Student: The target is 40S ribosomal protein S25 from Lotharella, possibly a single domain of it: MVSKKSTRKITNLNTTFSKKISNLSPMIKNDILKEIKLKKVFTSLSISCLLNIKHSIILHIIEKLMFEKHLILIQYSTKEKFYILINPDII

The starting nanobody, numbered sequentially along its chain, is: QVQLVESGGGLVQPGGSLRLSCAASRSVSSNDVMGWYRQAPGKERESVASHNGNGIINYADSVKGRFTISRDNAKNTVYLQMNSLKPEDTAVYYCTTFSPRRITVSWGQGTQVTVSS

Predicted complex (target, then binder):
């Protein structure tokens, strides 16, 4: 029963996501934060593909981290955004 | 990873000008981004200006019309001309390079800019 959410999020993420993003599982959030902390410099798509988590969920977490001043943005082009973790104390 | 050395900071009166320079220790790809960030005491690091290798230049709204970024690829150097300086521009200014291919970033040690009468 434990960790089924991580397995289910990989397999059934679209169904879980069609509910509200505000109800995002703490386990899914922690997986995303752990990967961000490891990479330090990343794209939203790179995290989405690596963890097999829907891109819109990754963008939501990034938006929150940007608001809380943990990330800075490098806008390379109109379509290419790169993020840098400057404050590693992310929850 | 490239080393970056900033210069040109200092103390200046409001309304004055400074020109910052940042030289890279080795060749920077023409596709790499070179840019400037700043951090005032007790505040978050924020973007000031960036110069992409594809010719796109970005400025923070707070500096548009006053600051001009330019780049000399032959010298691996980026410049920030800062005009009409205000006390709120007081910060440590950091040079950055970013490689979109390698997804790597380098930071300089920073140069202090102080705008005070």
């Amino acid at each position: 029963m434990v960790s089924k959410k991580s397995t289910r999020k990989i397999t059934n993420l679209n169904t879980t996501f069609s509910k509200k993003i505000s109800n995002l599982s703490p386990m899914i959030k922690n997986d995303i934060l752990k990967e961000i902390k490891l990479k330090k410099v990343f794209t939203s798509l790179s995290i989405s593909c690596l963890l097999n988590i829907k891109h819109s969920i990754i963008l939501h977490i990034i938006e929150k981290l940007m608001f809380e001043k943990h990330l800075i943005l490098i806008q390379y082009s109109t379509k290419e955004k790169f993020y840098i973790l400057i404050n590693p104390d992310i929850i | 990873q490239v080393q970056l050395v900033e210069s040109g900071g200092g103390l200046v009166q409001p309304g004055g000008s400074l020109r910052l320079s940042c030289a890279a220790s080795r060749s920077v790809s023409s596709n790499d981004v070179m840019g400037w960030y700043r951090q005032a005491p007790g505040k978050e690091r924020e973007s000031v200006a960036s110069h992409n290798g594809n010719g796109i230049i970005n400025y923070a709204d707070s500096v548009k019309g006053r600051f001009t970024i330019s780049r000399d690829n032959a010298k691996n150097t980026v410049y920030l001309q800062m005009n009409s300086l205000k006390p709120e521009d007081t910060a440590v200014y950091y040079c950055t390079t970013f490689s979109p291919r390698r997804i790597t970033v380098s930071w300089g040690q920073g140069t202090q800019v102080t705008v005070s009468s």

Tutor: All structures and binding outcomes here are predicted, not measured.

Student: Is the N52Y variant predicted to bind less well than the starting nanobody?

Tutor: Yes, weaker binding is predicted. Position 52 is in the binder's CDR2 loop. Neither version settles into a reliable placement on the target, so contacts cannot explain why the larger, aromatic tyrosine does worse.

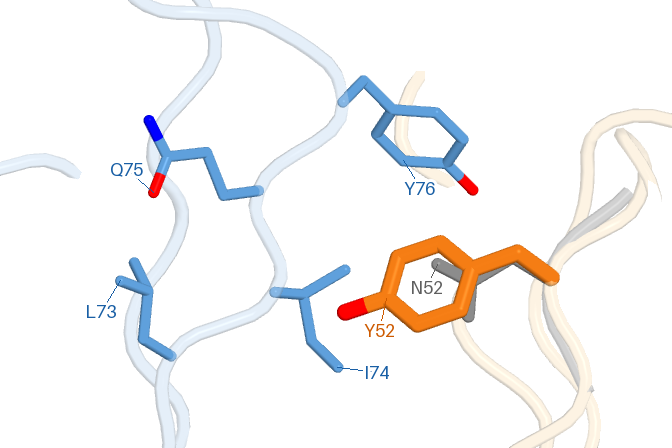
N52Y near target L73, I74, Q75 and Y76, with the old binder laid onto the new pose; close-ups show old side chains in gray, new ones in orange and target residues in blue. Dashes in these pictures mark polar contacts in a single prediction; the description keeps to bonds found in a majority of the models.

Student: If V33L in CDR1 and P100W in CDR3 went in, would the complex be more or less stable?

Tutor: Less stable, by prediction. Both add hydrophobic bulk, and the second removes a proline's restraint on the loop. The binding arrangement remains uncertain, and neither substitution can be singled out.

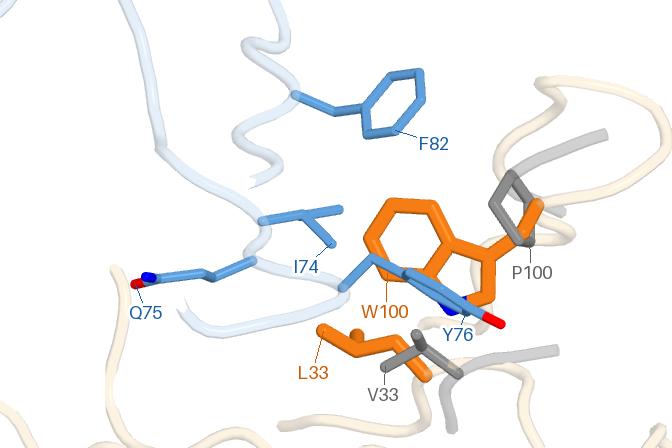
V33L and P100W with target I74, Q75, Y76 and F82.

Student: Would F98L, in CDR3, leave the nanobody binding any differently?

Tutor: Yes, it is predicted to bind more strongly. A credible pose appears, with the binder's L98 against target I74 and F82, both hydrophobic strand residues. The smaller, more flexible leucine may fit there more easily in this version of the binder. F98L is carried forward.

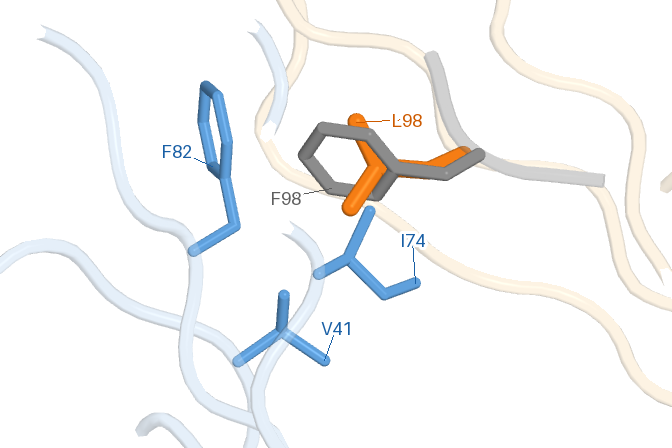
F98L with target V41, I74 and F82.

Student: How does G53I look for binding?

Tutor: Poor; predicted binding deteriorates. The binder's G53, in CDR2, only grazes target Y76, and with isoleucine the pose becomes uncertain. Glycine allows backbone shapes that a branched residue resists, so it may matter for the shape of the loop.

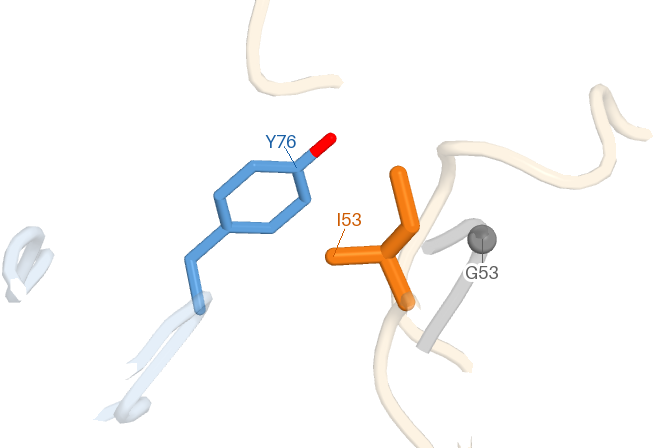
G53I with target Y76.

Student: Is a variant with N31T and I103M predicted to gain or lose affinity?

Tutor: It is predicted to gain affinity. In CDR1, binder residue 31 hydrogen-bonds to target Y76 through its backbone both before and after. In CDR3, I103 lies against target V41, F42 and F82, while methionine keeps F42 and F82 but leaves V41. Its flexible chain may suit those aromatic rings, though the contacts don't reveal which substitution helps. Both are kept.

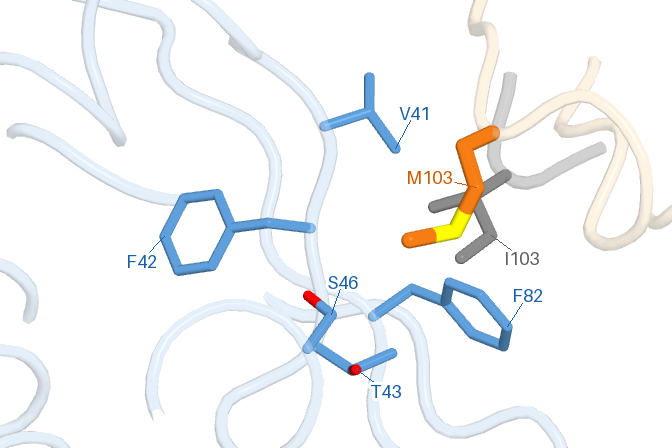
I103M with target V41, F42, T43, S46 and F82.

Student: Is the P100M variant expected to bind less well than the best design so far?

Tutor: Yes, it is predicted to bind more weakly. The binder's P100 rests against the rings of target Y76 and F82, and methionine leaves no dependable pose. Proline probably offers both a compact surface for those rings and a stiffer CDR3.

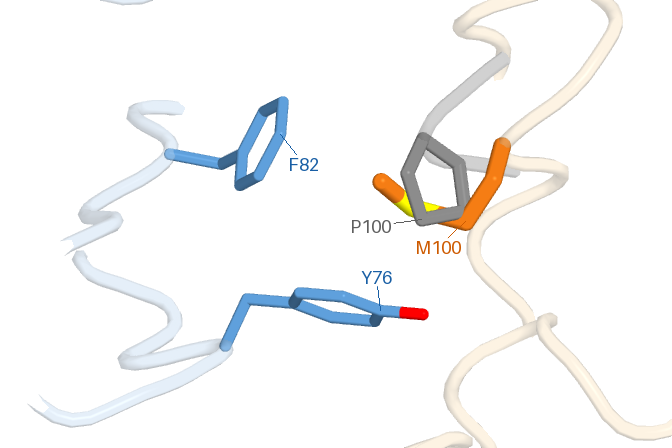
P100M with target Y76 and F82.

Student: With V33L and L98F, would the complex be more or less stable?

Tutor: More stable, as modelled. The binder's L33 touches target I74 and Y76, as valine did, and F98 adds V41 to its contacts with I74 and F82. Binder R45 now reaches target I72, and M103 takes up V41 as binder V105 leaves it. Binder N52 and N54 lose hydrogen bonds to the backbone of target Q75 and Y76, respectively.

Better hydrophobic packing may outweigh those losses. Both residues appeared in lower-ranked designs earlier, so their surroundings seem to matter. This pair becomes part of the best design so far.

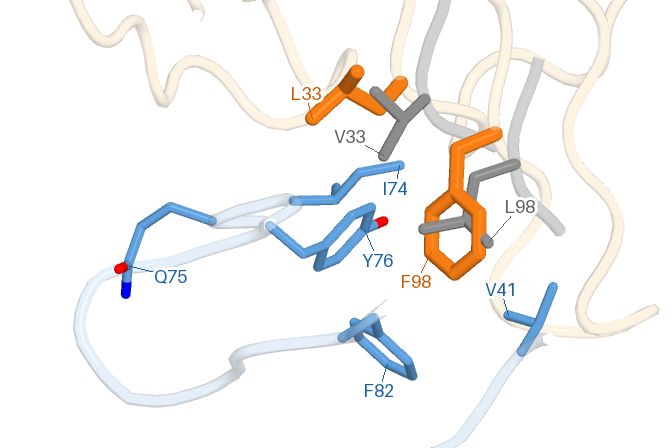
V33L and L98F with target V41, I74, Q75, Y76 and F82.

Student: Would L33W with N52G change how the nanobody binds?

Tutor: Yes, it is expected to bind much more weakly. The binder's W33 still meets target I74 and Y76. Its N52, however, had come to lie against Y76 and hydrogen-bond to that residue's backbone, and glycine makes no lasting contact. Also gone are binder R45's contact with target I72, P100's with F82, and N58's hydrogen bond to the Q75 backbone. A lost anchor, crowding by tryptophan, or both could be responsible.

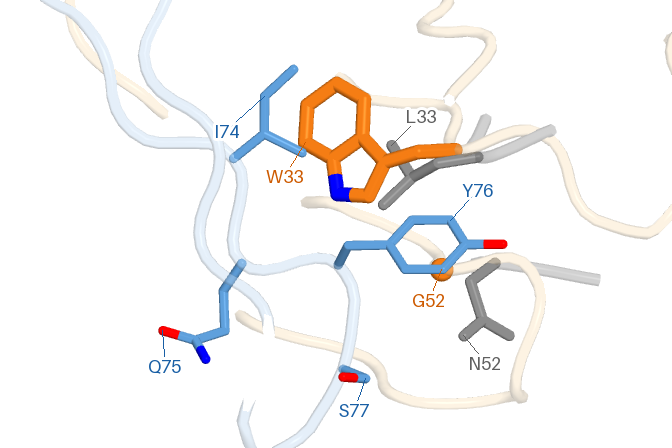
L33W and N52G with target I74, Q75, Y76 and S77.

Student: How does G53I look on the present background?

Tutor: Unfavorable; computed binding drops. The binder's G53 has no steady partner here, whereas isoleucine reaches target Y76. But binder N58 loses its hydrogen bond to the target's Q75 backbone. Isoleucine has now done worse on two backgrounds, which suggests that the shape of CDR2 is worth more than the added contact.

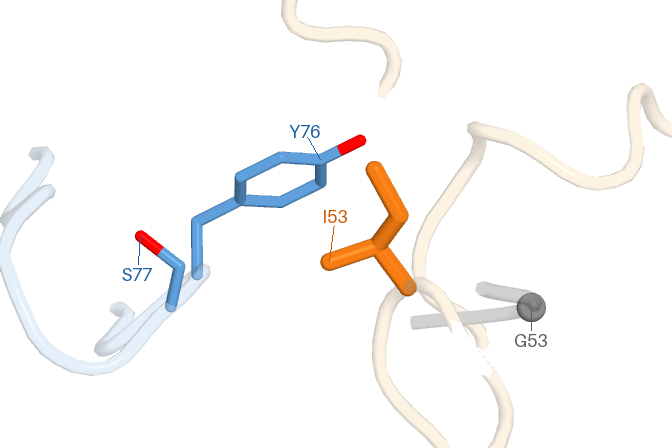
G53I with target Y76 and S77.

Student: Are T31D and M103I together expected to gain or lose affinity?

Tutor: They are predicted to lose a great deal. The binder's D31 preserves the backbone hydrogen bond to target Y76 but brings a negative charge beside it. I103 holds target V41 and F82 while giving up F42, and binder R45 parts from target I72. The charge and the reduced packing are both plausible causes.

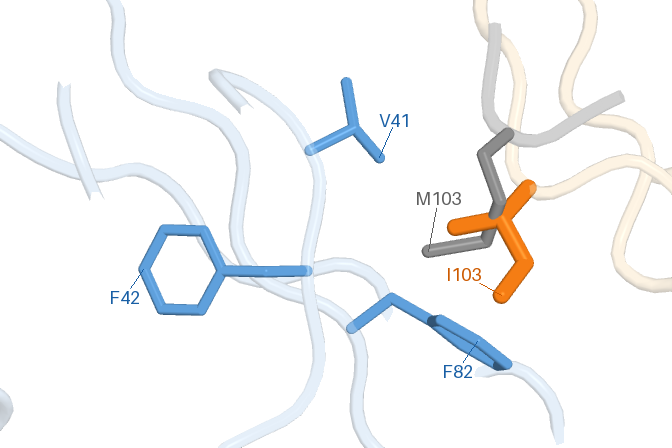
M103I with target V41, F42 and F82.

Student: Is a variant with F98L and V105F predicted to bind less well than the best design so far?

Tutor: No; better binding is expected. In the binder's CDR3, V105 touches only target I84, whereas phenylalanine spans I72, I74 and I84. L98 retains I74 and F82 and releases V41. In the binder's framework, Y37 gains target I74 while R45 loses I72.

A broad ring seems well suited to that patch of strand isoleucines, and the smaller residue at 98 may leave it room, though their effects are not separated. Both are carried forward.

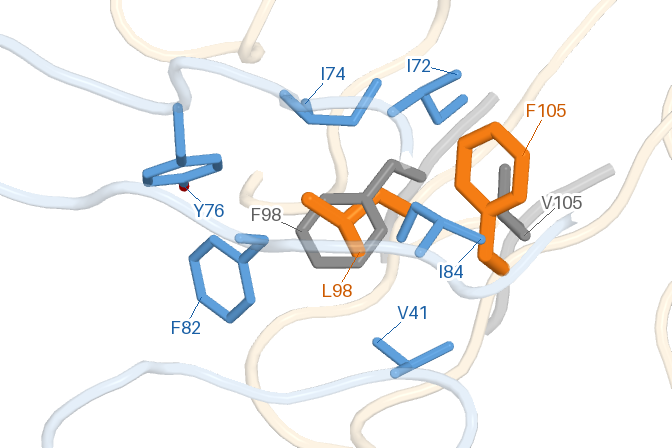
F98L and V105F with target V41, I72, I74, Y76, F82 and I84.

Student: If T31V and N52V went in, would the complex be more or less stable?

Tutor: Far less stable in the prediction, and the nanobody sits differently. The binder's V31 touches target Y76 without the backbone hydrogen bond, while V52 leaves Y76 for I72 and I74. Valine's side chain cannot hydrogen-bond as asparagine's does. The polar links around Y76 may help set the binder's position in a way that extra hydrophobic surface does not.

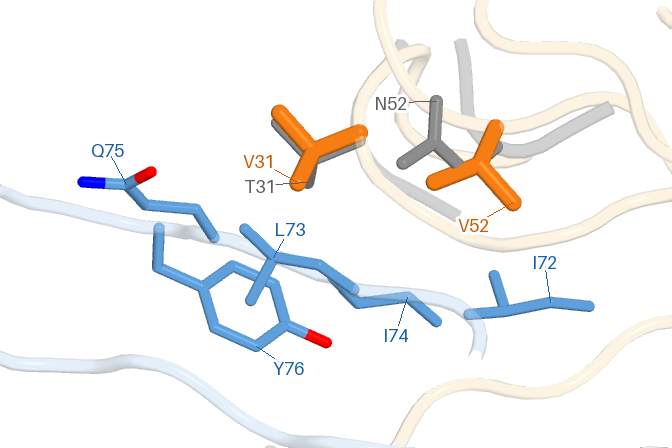
T31V and N52V with target I72, L73, I74, Q75 and Y76, the old binder laid onto the new pose.

Student: Would I56G make any difference to binding?

Tutor: Yes, the modelled binding is weaker. The binder's I56, in CDR2, leans against S77 in a target loop, and glycine has no side chain to maintain that contact. Since this is the only substitution, it suggests that the isoleucine contributes even though its partner is small and polar.

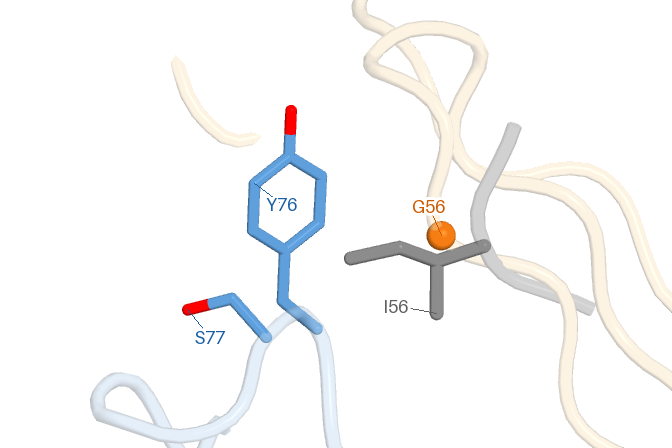
I56G with target Y76 and S77.

Student: How do L33D and L98I look for binding?

Tutor: Very poor; predicted binding falls sharply and no convincing pose remains. Both binder leucines contact target I74, with L33 also meeting Y76 and L98 meeting F82. Aspartate would put a charge against a hydrophobic surface, which is usually costly. Isoleucine branches closer to the backbone than leucine and could also fit badly.

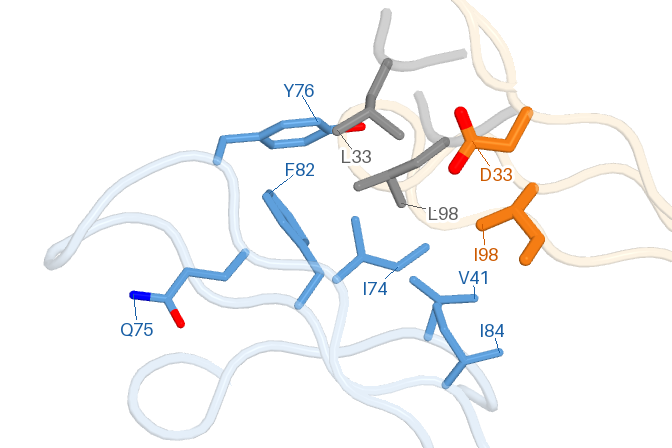
L33D and L98I with target V41, I74, Q75, Y76, F82 and I84.

Student: Is the T31I and L33F variant predicted to gain or lose affinity?

Tutor: It is expected to lose heavily. The binder's T31 hydrogen-bonds to target Y76 through its backbone, and L33 nestles against I74 and Y76. With both enlarged, the pose is no longer trustworthy. CDR1 may have little spare room here, but either substitution could be the cause.

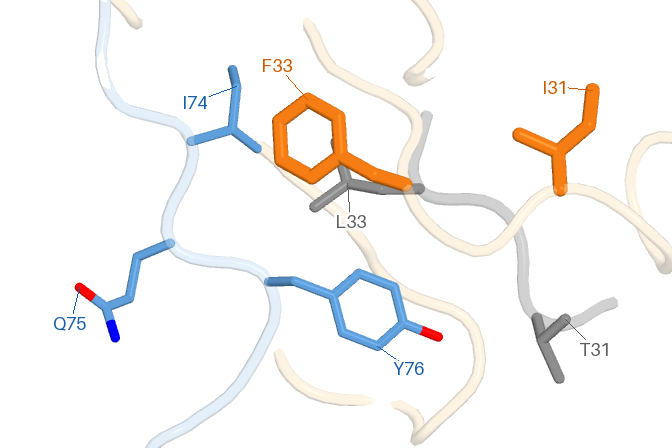
T31I and L33F with target I74, Q75 and Y76, the variant laid onto the earlier design's pose.

Student: Is a variant with N52A and F105W expected to bind less well than the best design so far?

Tutor: Yes, much weaker binding is predicted, with no reliable placement. Alanine cannot make the side-chain hydrogen bond from binder N52 to the target's Y76 backbone. Tryptophan may be too large where binder F105 covers target I72, I74 and I84. Every design replacing N52 has fared worse, although here the blame could be shared.

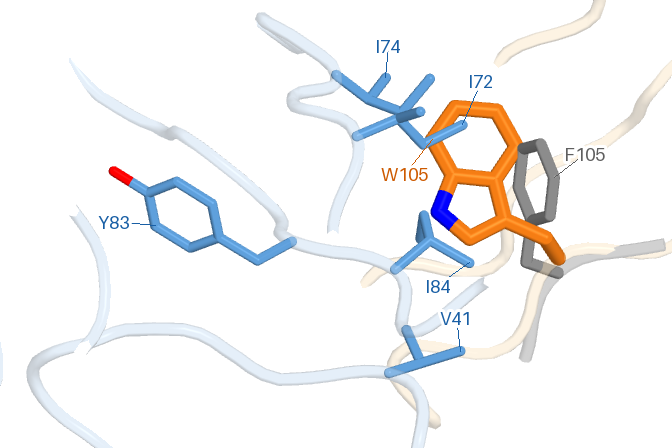
F105W with target V41, I72, I74, Y83 and I84, the variant laid onto the earlier design's pose.

Student: With L98F and M103R, would the complex be more or less stable?

Tutor: It is computed to be much less stable. The binder's F98 spreads beyond target I74 and F82 to V41, Y76 and I84, but binder L33 and Y37 both lose I74. R103 keeps target V41 and F82, loses F42 and brings charge to a hydrophobic patch. F98 belonged to an improved design earlier, so the trouble may be the arginine, or crowding now that F105 is present.

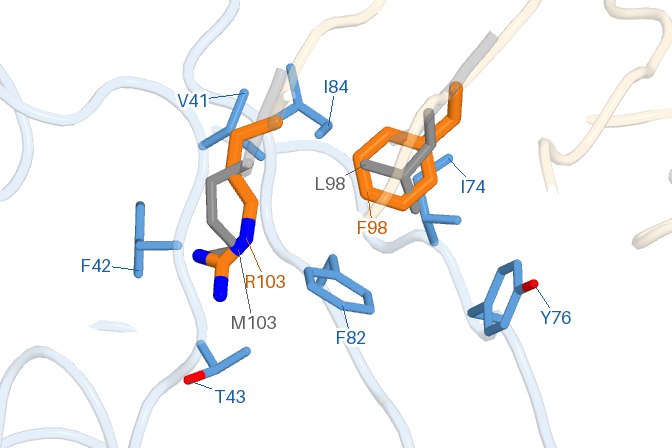
L98F and M103R with target V41, F42, T43, I74, Y76, F82 and I84.

Student: Would T31Y with T104M leave the nanobody binding any differently?

Tutor: Yes, more weakly, according to the prediction. The binder's Y31 retains the backbone hydrogen bond to target Y76, and CDR3 residue 104 only brushes target V41 as either threonine or methionine. The contacts don't explain the decline.

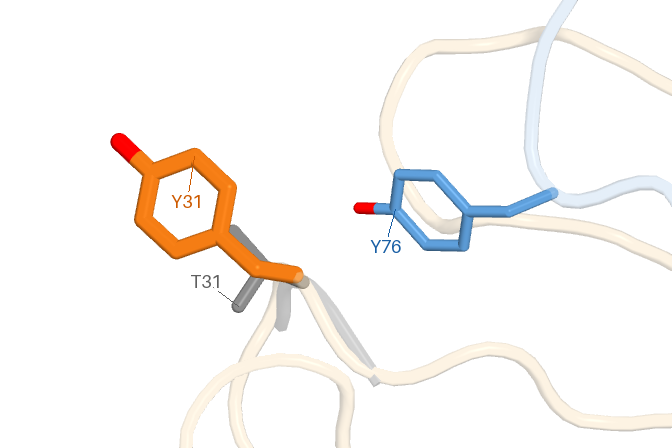
T31Y with target Y76.

Student: How do N54V and F105G look for binding?

Tutor: Very unfavorable; predicted binding drops steeply. In CDR2, V54 loses the faint contact that the binder's N54 has with target Y76. G105 abandons target I72, I74 and I84 and merely skims V41. Binder Y37 loses target I74, W107 shifts from I72 to I84, and R45 picks up I86. Removing the ring is the likelier cause, given how much it covered, though it is not tested alone.

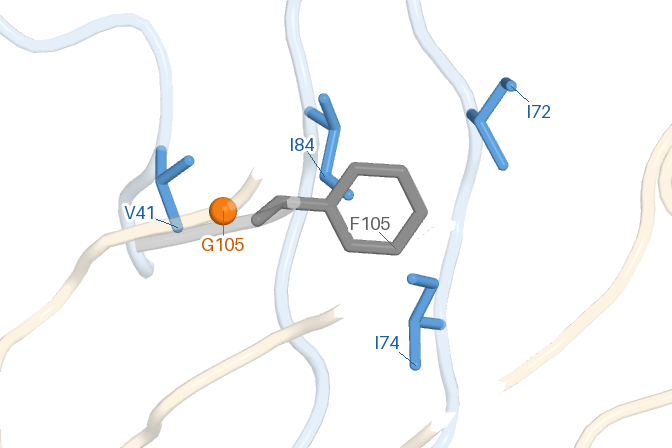
F105G with target V41, I72, I74 and I84.

Student: Which design is best overall?

Tutor: The one carrying N31T, V33L, F98L, I103M and V105F. It has a confidently modelled interface and is predicted to bind far better than the starting nanobody. Its sequence is: QVQLVESGGGLVQPGGSLRLSCAASRSVSSTDLMGWYRQAPGKERESVASHNGNGIINYADSVKGRFTISRDNAKNTVYLQMNSLKPEDTAVYYCTTLSPRRMTFSWGQGTQVTVSS

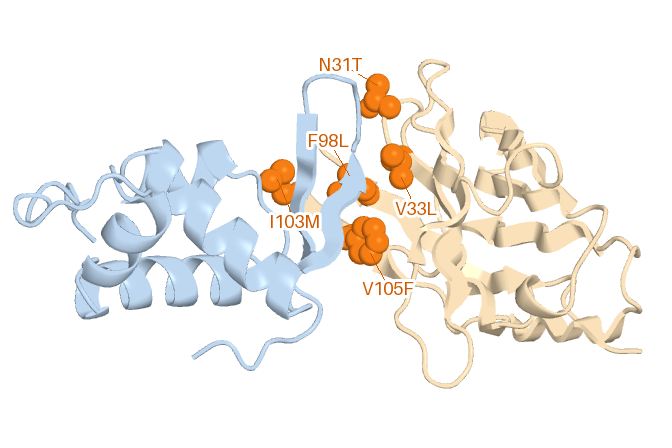
The whole final complex, with the target in pale blue, the binder in pale orange and side chains that differ from the start as orange spheres.

Student: What does this target want from a binder?

Tutor: The predictions favor hydrophobic cover for the target's strand residues I72, I74, F82 and I84 and its loop residues V41 and F42. In the binder, that means leucines at 33 and 98 against I74, proline at 100 against Y76 and F82, methionine at 103 across V41, F42 and F82, and phenylalanine at 105 over the isoleucines. Framework residues Y37 and W107 extend that cover, and E44 rests against target K69.

Around target Y76, they favor keeping the hydrogen bonds from the binder's T31 backbone and N52 side chain, along with glycine at 53 and isoleucine at 56 beside target S77.

They disfavor replacing the binder's N52, G53, I56 or P100. With less certainty, because these substitutions came in pairs, they also argue against charge at 31, 33 or 103, aromatic rings at 33, and glycine or tryptophan at 105. Side chains that fit alongside their neighbors appear to matter more than those that simply touch more of the target.